The target is an ABM domain-containing protein.

Target sequence: MSDLHVVATIPAKPGSEDTVRGGLSALAAESRKEEGCISYEVFESAAVAGTFVTVEVWTGQEAVDAHMKSPHFQAALGTFGEHLAGAPAIHPLKPVS

Starting nanobody, numbered sequentially along the chain: QVQLVESGGGMVQPGGSLRLSCAASGFTFSDPDLSWVRRAPGKGPEWVSTISDDGRTTSYADSVKGRFTISRDNAKNTLYLQMNSLKPEDTALYYCATFLFIEYRLNLHWGQGTQVTVSS

Predicted structure:
Amino acid sequence: MSDLHVVATIPAKPGSEDTVRGGLSALAAESRKEEGCISYEVFESAAVAGTFVTVEVWTGQEAVDAHMKSPHFQAALGTFGEHLAGAPAIHPLKPVS
Amino acid sequence: QVQLVESGGGMVQPGGSLRLSCAASGFTFSDPDLSWVRRAPGKGPEWVSTISDDGRTTSYADSVKGRFTISRDNAKNTLYLQMNSLKPEDTALYYCATFLFIEYRLNLHWGQGTQVTVSS
Repeated sequence: MSDLHVVATIPAKPGSEDTVRGGLSALAAESRKEEGCISYEVFESAAVAGTFVTVEVWTGQEAVDAHMKSPHFQAALGTFGEHLAGAPAIHPLKPVS
Repeated sequence: QVQLVESGGGMVQPGGSLRLSCAASGFTFSDPDLSWVRRAPGKGPEWVSTISDDGRTTSYADSVKGRFTISRDNAKNTLYLQMNSLKPEDTALYYCATFLFIEYRLNLHWGQGTQVTVSS
């Protein structure tokens, strides 16, 4: 598969869940418009409240690099600052099989 | 240890100009892209402008294009925003922001901001 799959985990501080949810929803909506974005989905963990997960598919690393420089990504950074419990972890994935 | 300290805000009349500065320390300044973000009264954060690590690529929100100019001086560890033709809707707390992508973690950093007030 030539597509690049990415999973990220984004921990919201207690009390910031609505703010982080809104920021990630806005980010996802704009990200889906990017030419190199095949899919972009945001979930909240059913097991750990306030832990958000993105599941993303891109045409390749160049698309991900462009995404991280985009206005909507930069705006999401503006939302996240003091509202996250820790740094988001970003997992670009390789298929196992 | 990462510090971002904004300055240069103040009160101006519509049509006026201000130059904001963001002094940075605690990281290799030339490594990341840098951004200006603003927060107007009663509103969420709005991205304003981003400049690439080498300063060659800039981008702007439509609302500020042609009026604002972002720049960086990597020798002085300082980010700038030149704001011209200021309008009342530019009234906001302006802060600089960056991220450092280390060990697959997105490490986010912000300053405290500097207030810009445009009133007639």

Every structure and every effect on binding described here comes from computation, not experiment.

The first trial sets the F99V, N107Y and L108Y variant against the starting nanobody, and its predicted binding is superior. Among these CDR3 residues, Y107 rests against the target's A87, which asparagine only grazes, and Y108 reaches beyond target L77 to G78 and G81. The smaller V99 keeps target L77 but gives up M68 and F73. The tyrosines may outweigh that loss, and all three mutations pass into the working design.

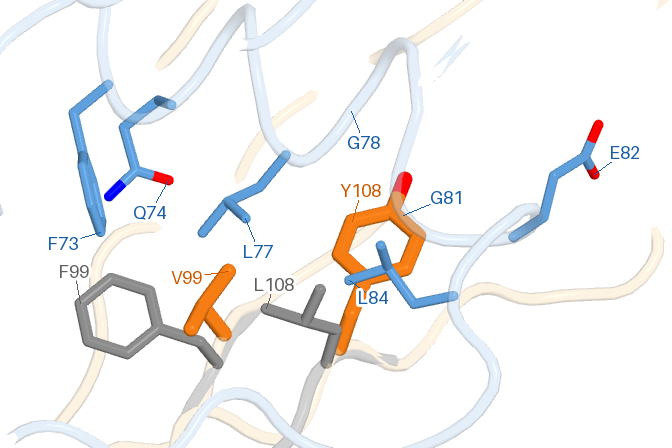
L108Y and F99V are shown near target F73, L77, G78 and G81, with old side chains gray, new ones orange and target residues blue. Only one of the repeated predictions is pictured each time, with dashes for its possible hydrogen bonds; only those that persist from model to model count as bonds in the text.

L34M, V99F and F101L versus the working design: stronger predicted binding. Position 34 in CDR1 has no stable target contact with either side chain, the restored F99 meets target L77 as valine does, and L101 only brushes target M68 and I90, which F101 contacts more fully. These contacts do not explain the gain. All three mutations are carried forward.

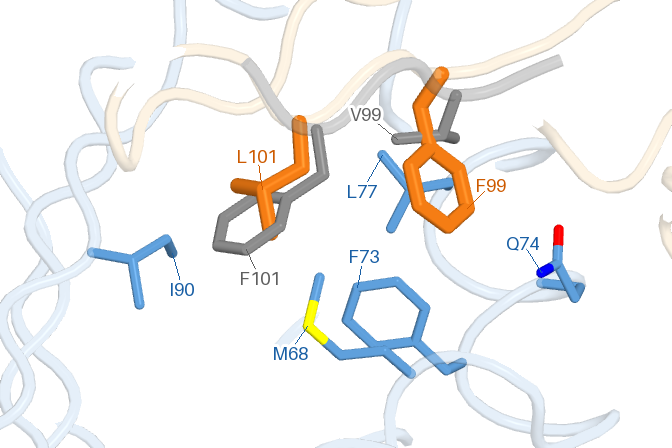
V99F and F101L are shown with target M68, F73, L77 and I90.

The D53L, R105M and L106V variant is predicted to bind far less strongly than the working design. It cannot be placed reliably on the target, so its contacts are unknown. In the working design, D53 in CDR2 forms a salt bridge with target K69, while in CDR3, R105 hydrogen-bonds to the backbone of target A87 and L106 lies against target M68 and I90. Disturbing any of these could contribute.

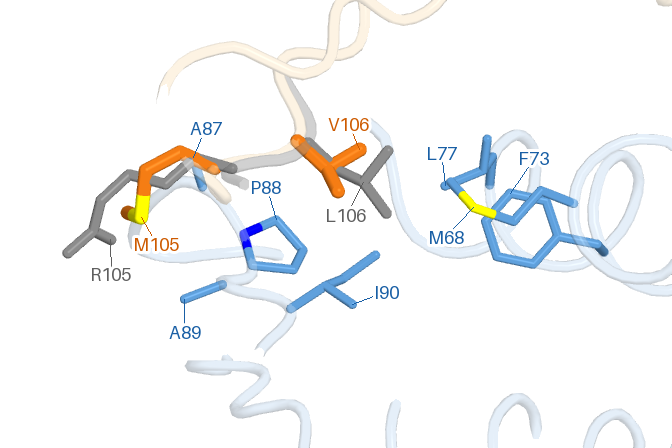
L106V and R105M are shown with target M68, A87, P88 and I90.

For predicted binding, the combination of D33I, L106G and Y108F is strongly detrimental. In CDR1, I33 still touches target K69 and Q74 but cannot form aspartate's salt bridge or hydrogen bond. G106 keeps the backbone hydrogen bond to target P88 but has no side chain to meet M68 and I90. F108 spreads over more of the target, including F80 and L84, apparently without making up the difference.

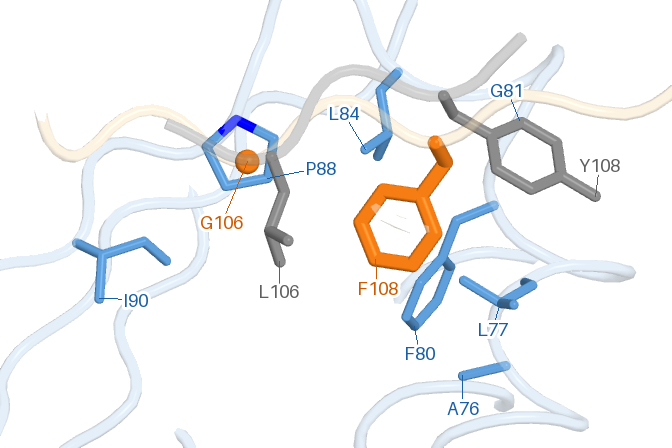
Y108F and L106G are shown with target L77, F80, G81, L84, P88 and I90.

F99L, E103D and L106I: a worse predicted binder than the working design. L99 adds contact with target F73, I106 adds contact with target P88, and neither acidic residue at binder position 103 engages the target consistently. The contacts offer no clear cause for the decline.

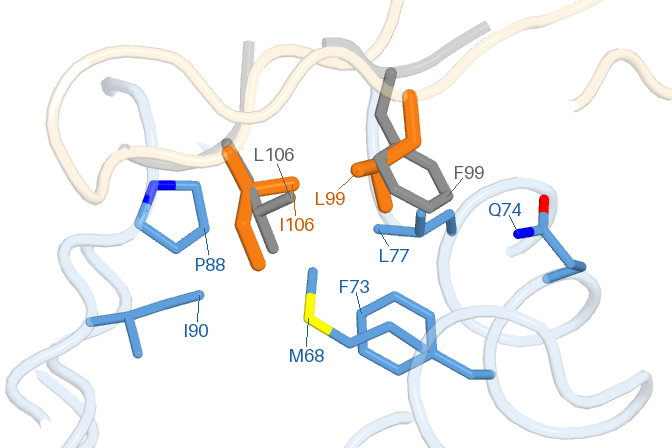
L106I and F99L are shown with target M68, F73, L77, P88 and I90.

When the T50N, F99L and Y104L variant is set against the working design, its computed binding is far inferior. T50 in CDR2 sits against target Q74, whereas N50 only skims it. L104 in CDR3 retains the backbone hydrogen bond to target I90 but loses P92, and L99 again reaches target F73. Lost packing at separate sites may add up.

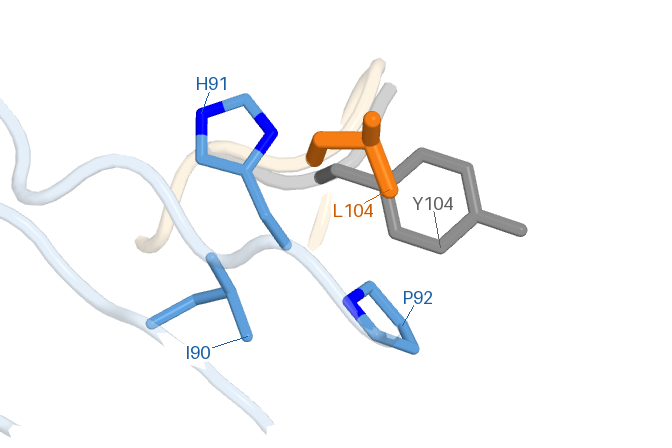
Y104L is shown with target I90, H91 and P92.

D33S, R105K and L106Y versus the working design: much weaker predicted binding. No dependable bound arrangement emerges. Serine removes a negative charge facing target K69, lysine lacks arginine's branched hydrogen-bonding head near target A87, and tyrosine brings a bulky ring toward target M68 and I90. Each is a plausible liability, but the trial does not separate them.

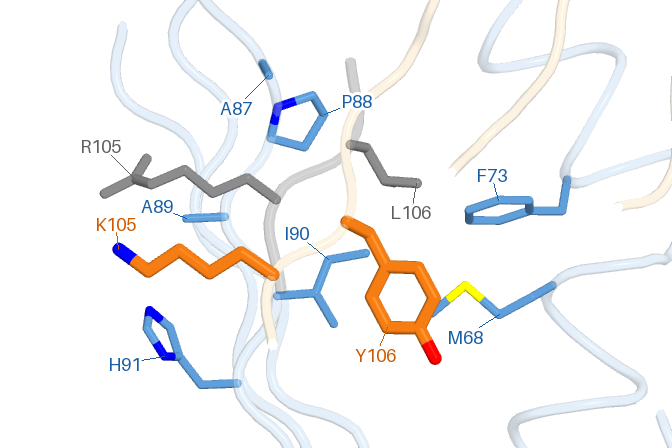
L106Y and R105K are shown with target M68, A87, P88 and I90.

The S59G, Y104N and Y108E variant is expected to bind much less strongly than the working design. G59 in CDR2 loses target P71, and N104 loses target P92 while keeping its backbone bond. E108 stays against target G81 and hydrogen-bonds to its backbone, but binder W110 parts from target E82. Placing a carboxylate near that acidic residue may compound the removal of the aromatic rings.

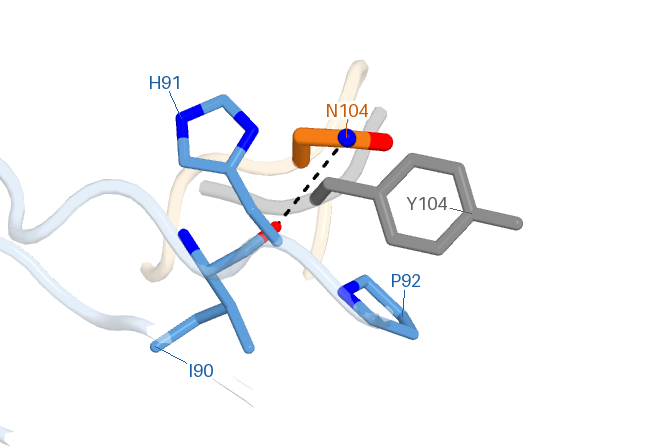
Y104N is shown with target I90, H91 and P92.

As far as modelled binding goes, F99M alone is detrimental. Methionine keeps the contact with target L77 and adds F73, yet falls short of the working design. A flat, rigid ring may suit this hydrophobic helical surface better than a flexible chain does.

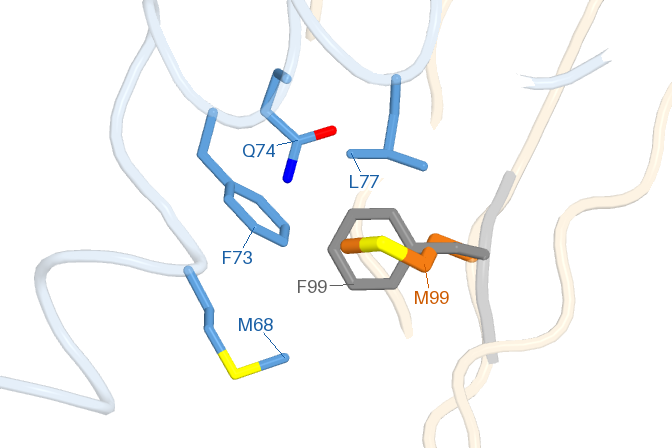
F99M is shown with target M68, F73, Q74 and L77.

Y104L alone: a worse predicted binder. The backbone hydrogen bond to target I90 survives, but the contact with P92 disappears. Aromatic rings stack favorably on proline, so losing this pairing is a likely cause, and it may contribute to the earlier declines involving binder position 104.

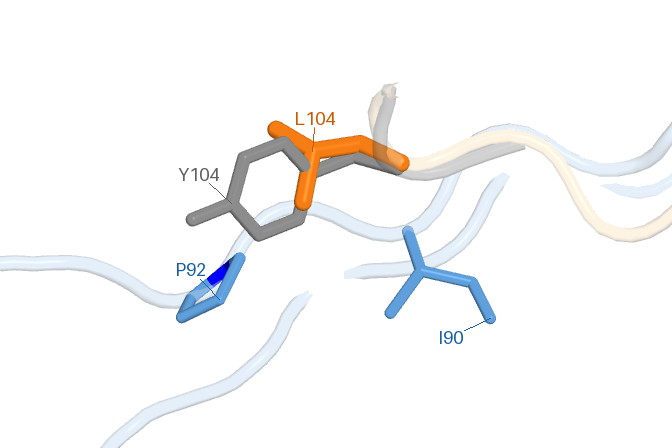
Y104L is shown with target I90 and P92.

Set against the working design, the L101I, L106F and Y108L variant has far inferior predicted binding. I101 settles against target M68, F106 adds packing with target F73 and P88, and L108 touches target L77 instead of G81. Meanwhile, binder D53 loses its salt bridge to target K69 and binder S59 leaves target P71. The altered CDR3 may shift the nanobody at the expense of CDR2.

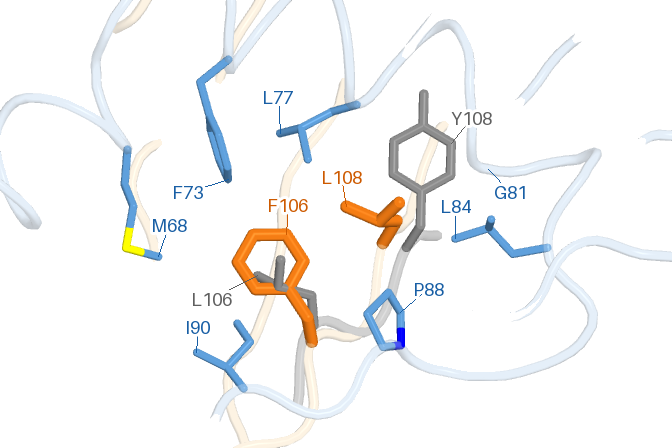
L106F and Y108L are shown with target M68, F73, L77, G81 and P88.

D53S versus the working design: weaker computed binding. Serine gives up the salt bridge to target K69 and makes no lasting contact in its place. Binder S35 and W47 gain contacts with target Q74, but these apparently do not compensate. The result suggests that the lysine favors an acidic partner at position 53 even with binder D33 present.

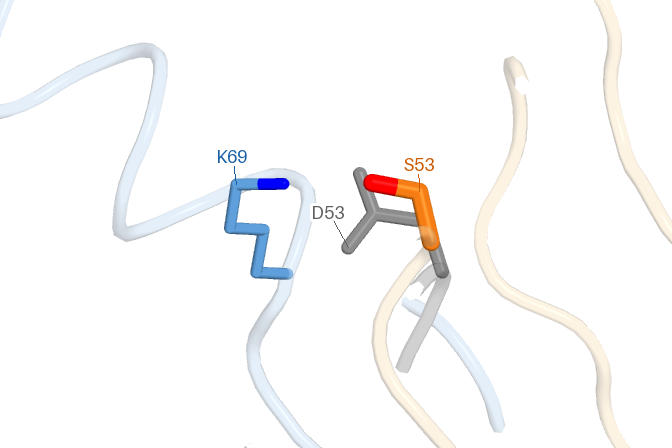
D53S is shown with target K69.

The D53E, R105E and Y108N variant is predicted to bind less strongly than the working design. E53 keeps the negative charge but hardly meets target K69, suggesting that side-chain length matters to the salt bridge. E105 cannot donate arginine's hydrogen bond to the backbone of target A87. N108 exchanges packing against target G81 for a hydrogen bond to the L77 backbone. The cost of each change is unresolved.

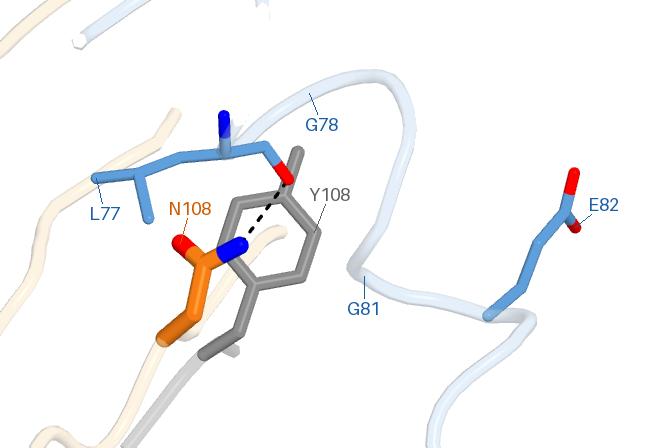
Y108N is shown with target L77, G78, G81 and E82.

In terms of predicted binding, F99W is about neutral. Tryptophan leans on target L77 just as phenylalanine does. Together with the methionine result, this points to a preference for an aromatic ring, with no evident benefit from a larger one. The working design keeps F99.

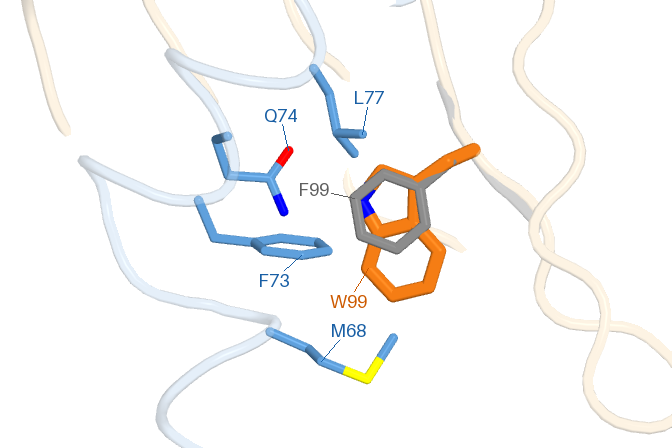
F99W is shown with target M68, F73, Q74 and L77.

D33E, S59M and R105Y: a much worse predicted binder. E33 touches target K69 without forming a salt bridge and loses the hydrogen bond to Q74, and the bridge from binder D53 also disappears. Y105 covers target A87 and A89 but lacks arginine's hydrogen bond, while M59 preserves contact with target P71. The lost polar interactions are the likeliest explanation.

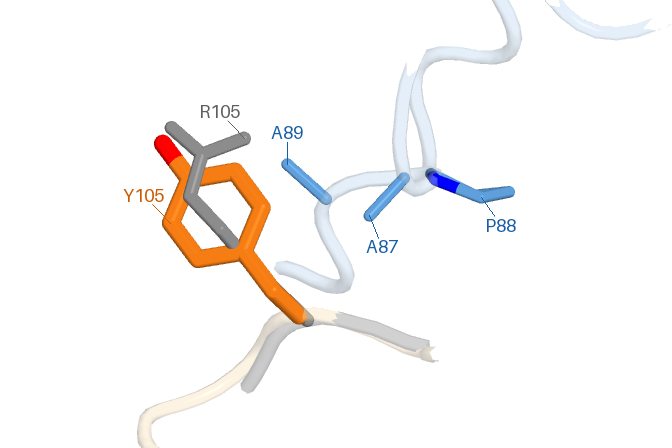
R105Y is shown with target A87, P88 and A89.

The S59F, F99M and Y104L variant is compared with the working design, and its modelled binding is inferior. F59 maintains contact with target P71, M99 adds target F73, and L104 again loses target P92. Both F99M and Y104L are unfavorable alone, and adding S59F does not rescue the pair.

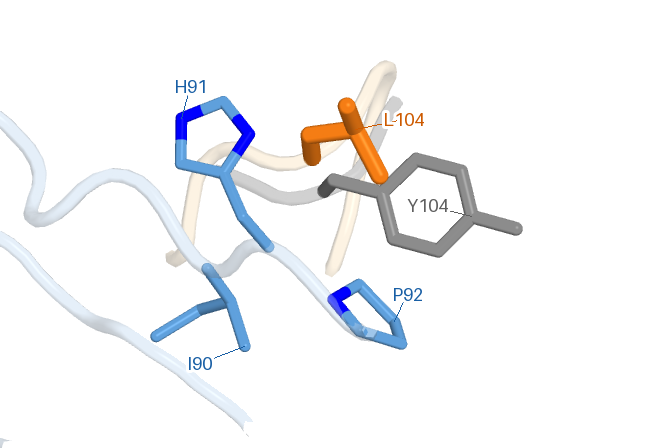
Y104L is shown beside target I90, H91 and P92.

L106I versus the working design: stronger predicted binding. Isoleucine keeps the contacts with target M68 and I90 and the backbone hydrogen bond to P88, and it also nestles against that proline. Branching closer to the backbone may fit this hydrophobic site more snugly. The earlier decline with F99L, E103D and L106I therefore probably arises from one or both of the other mutations. I106 joins the working design.

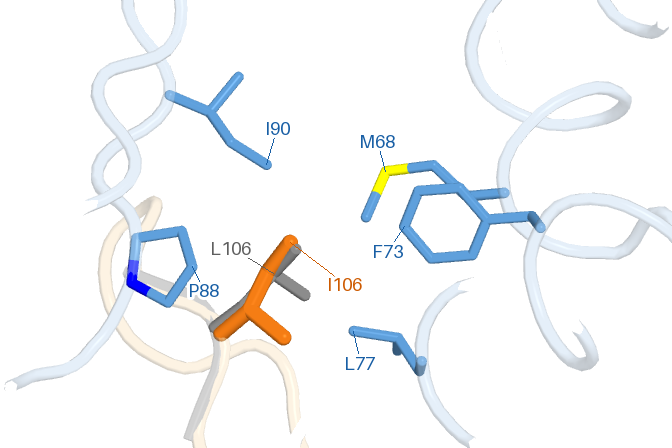
L106I is shown with target M68, F73, P88 and I90.

The I106F variant is expected to bind far less strongly than the updated working design. The ring reaches target F73 and keeps M68 and I90, but packing against P88 is lost although the backbone bond remains. Elsewhere, binder D53 loses its salt bridge to target K69, and framework Y95 its hydrogen bond to target E82. The larger side chain may displace the nanobody enough to disturb distant contacts.

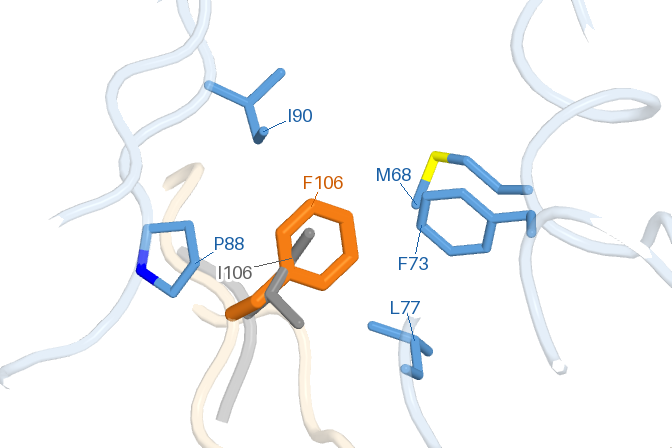
I106F is shown with target M68, F73, P88 and I90.

For computed binding, Y108S is strongly detrimental. Tyrosine lies across target L77 and G81, whereas serine scarcely reaches L77. The binder's framework residues Y95 and W110 also lose their contacts with target E82. A hydroxyl alone seems insufficient here, and the broad ring probably both covers the surface at the glycine and helps position the framework.

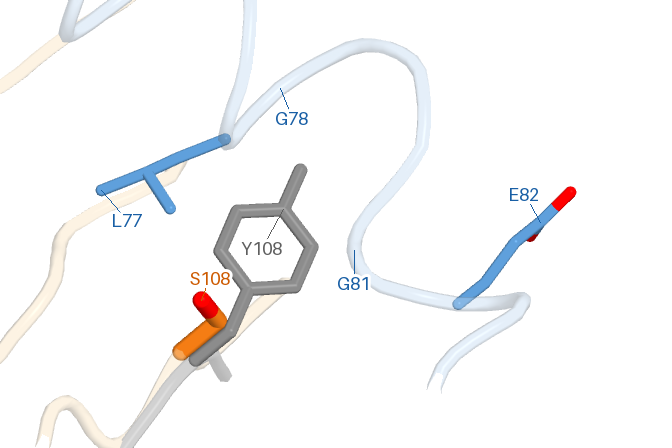
Y108S is shown with target L77, G78, G81 and E82.

The best design overall carries L34M, F101L, L106I, N107Y and L108Y, with position 99 back at its original phenylalanine. Its interface is modelled with confidence, and its predicted binding is far stronger than that of the starting nanobody.

Final sequence: QVQLVESGGGMVQPGGSLRLSCAASGFTFSDPDMSWVRRAPGKGPEWVSTISDDGRTTSYADSVKGRFTISRDNAKNTLYLQMNSLKPEDTALYYCATFLLIEYRIYYHWGQGTQVTVSS

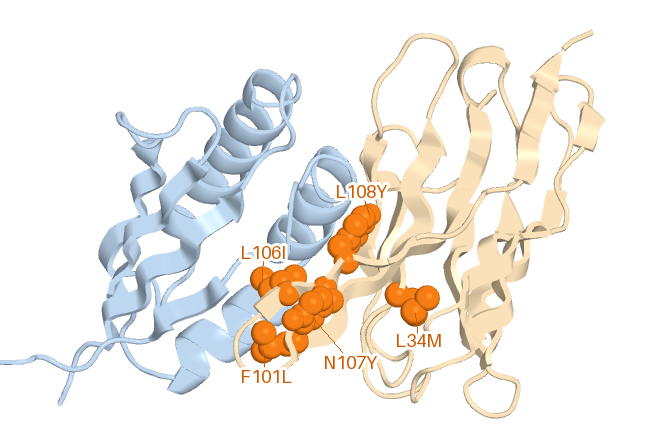
The final complex is shown with the target in pale blue, the binder in pale orange and the side chains that differ from the start as orange spheres.

Against this target, the predictions favor a CDR3 that covers the hydrophobic surface around target M68, F73 and L77 while pairing its backbone with P88 and I90. Single mutations give the firmest guidance. They favor phenylalanine or tryptophan at binder position 99, tyrosine at 104 against target P92, isoleucine at 106 among target M68, P88 and I90, and tyrosine at 108 over target L77 and G81. They also favor aspartate at binder position 53, facing target K69.

Combined mutations give less direct support for keeping binder D33 on that same lysine, and binder R105 and Y107 at target A87. The separate value of binder M34 and L101 is unresolved. In the final model, framework R39, Y95 and W110 also engage target E82, though no trial mutates them.

The predictions disfavor methionine at binder position 99, leucine at 104, a bulky ring at 106, a small side chain at 108, and changes that break the salt bridges to target K69. Additional packing is no assurance of improvement: the preferred side chains fit their own site while leaving the surrounding polar interactions intact.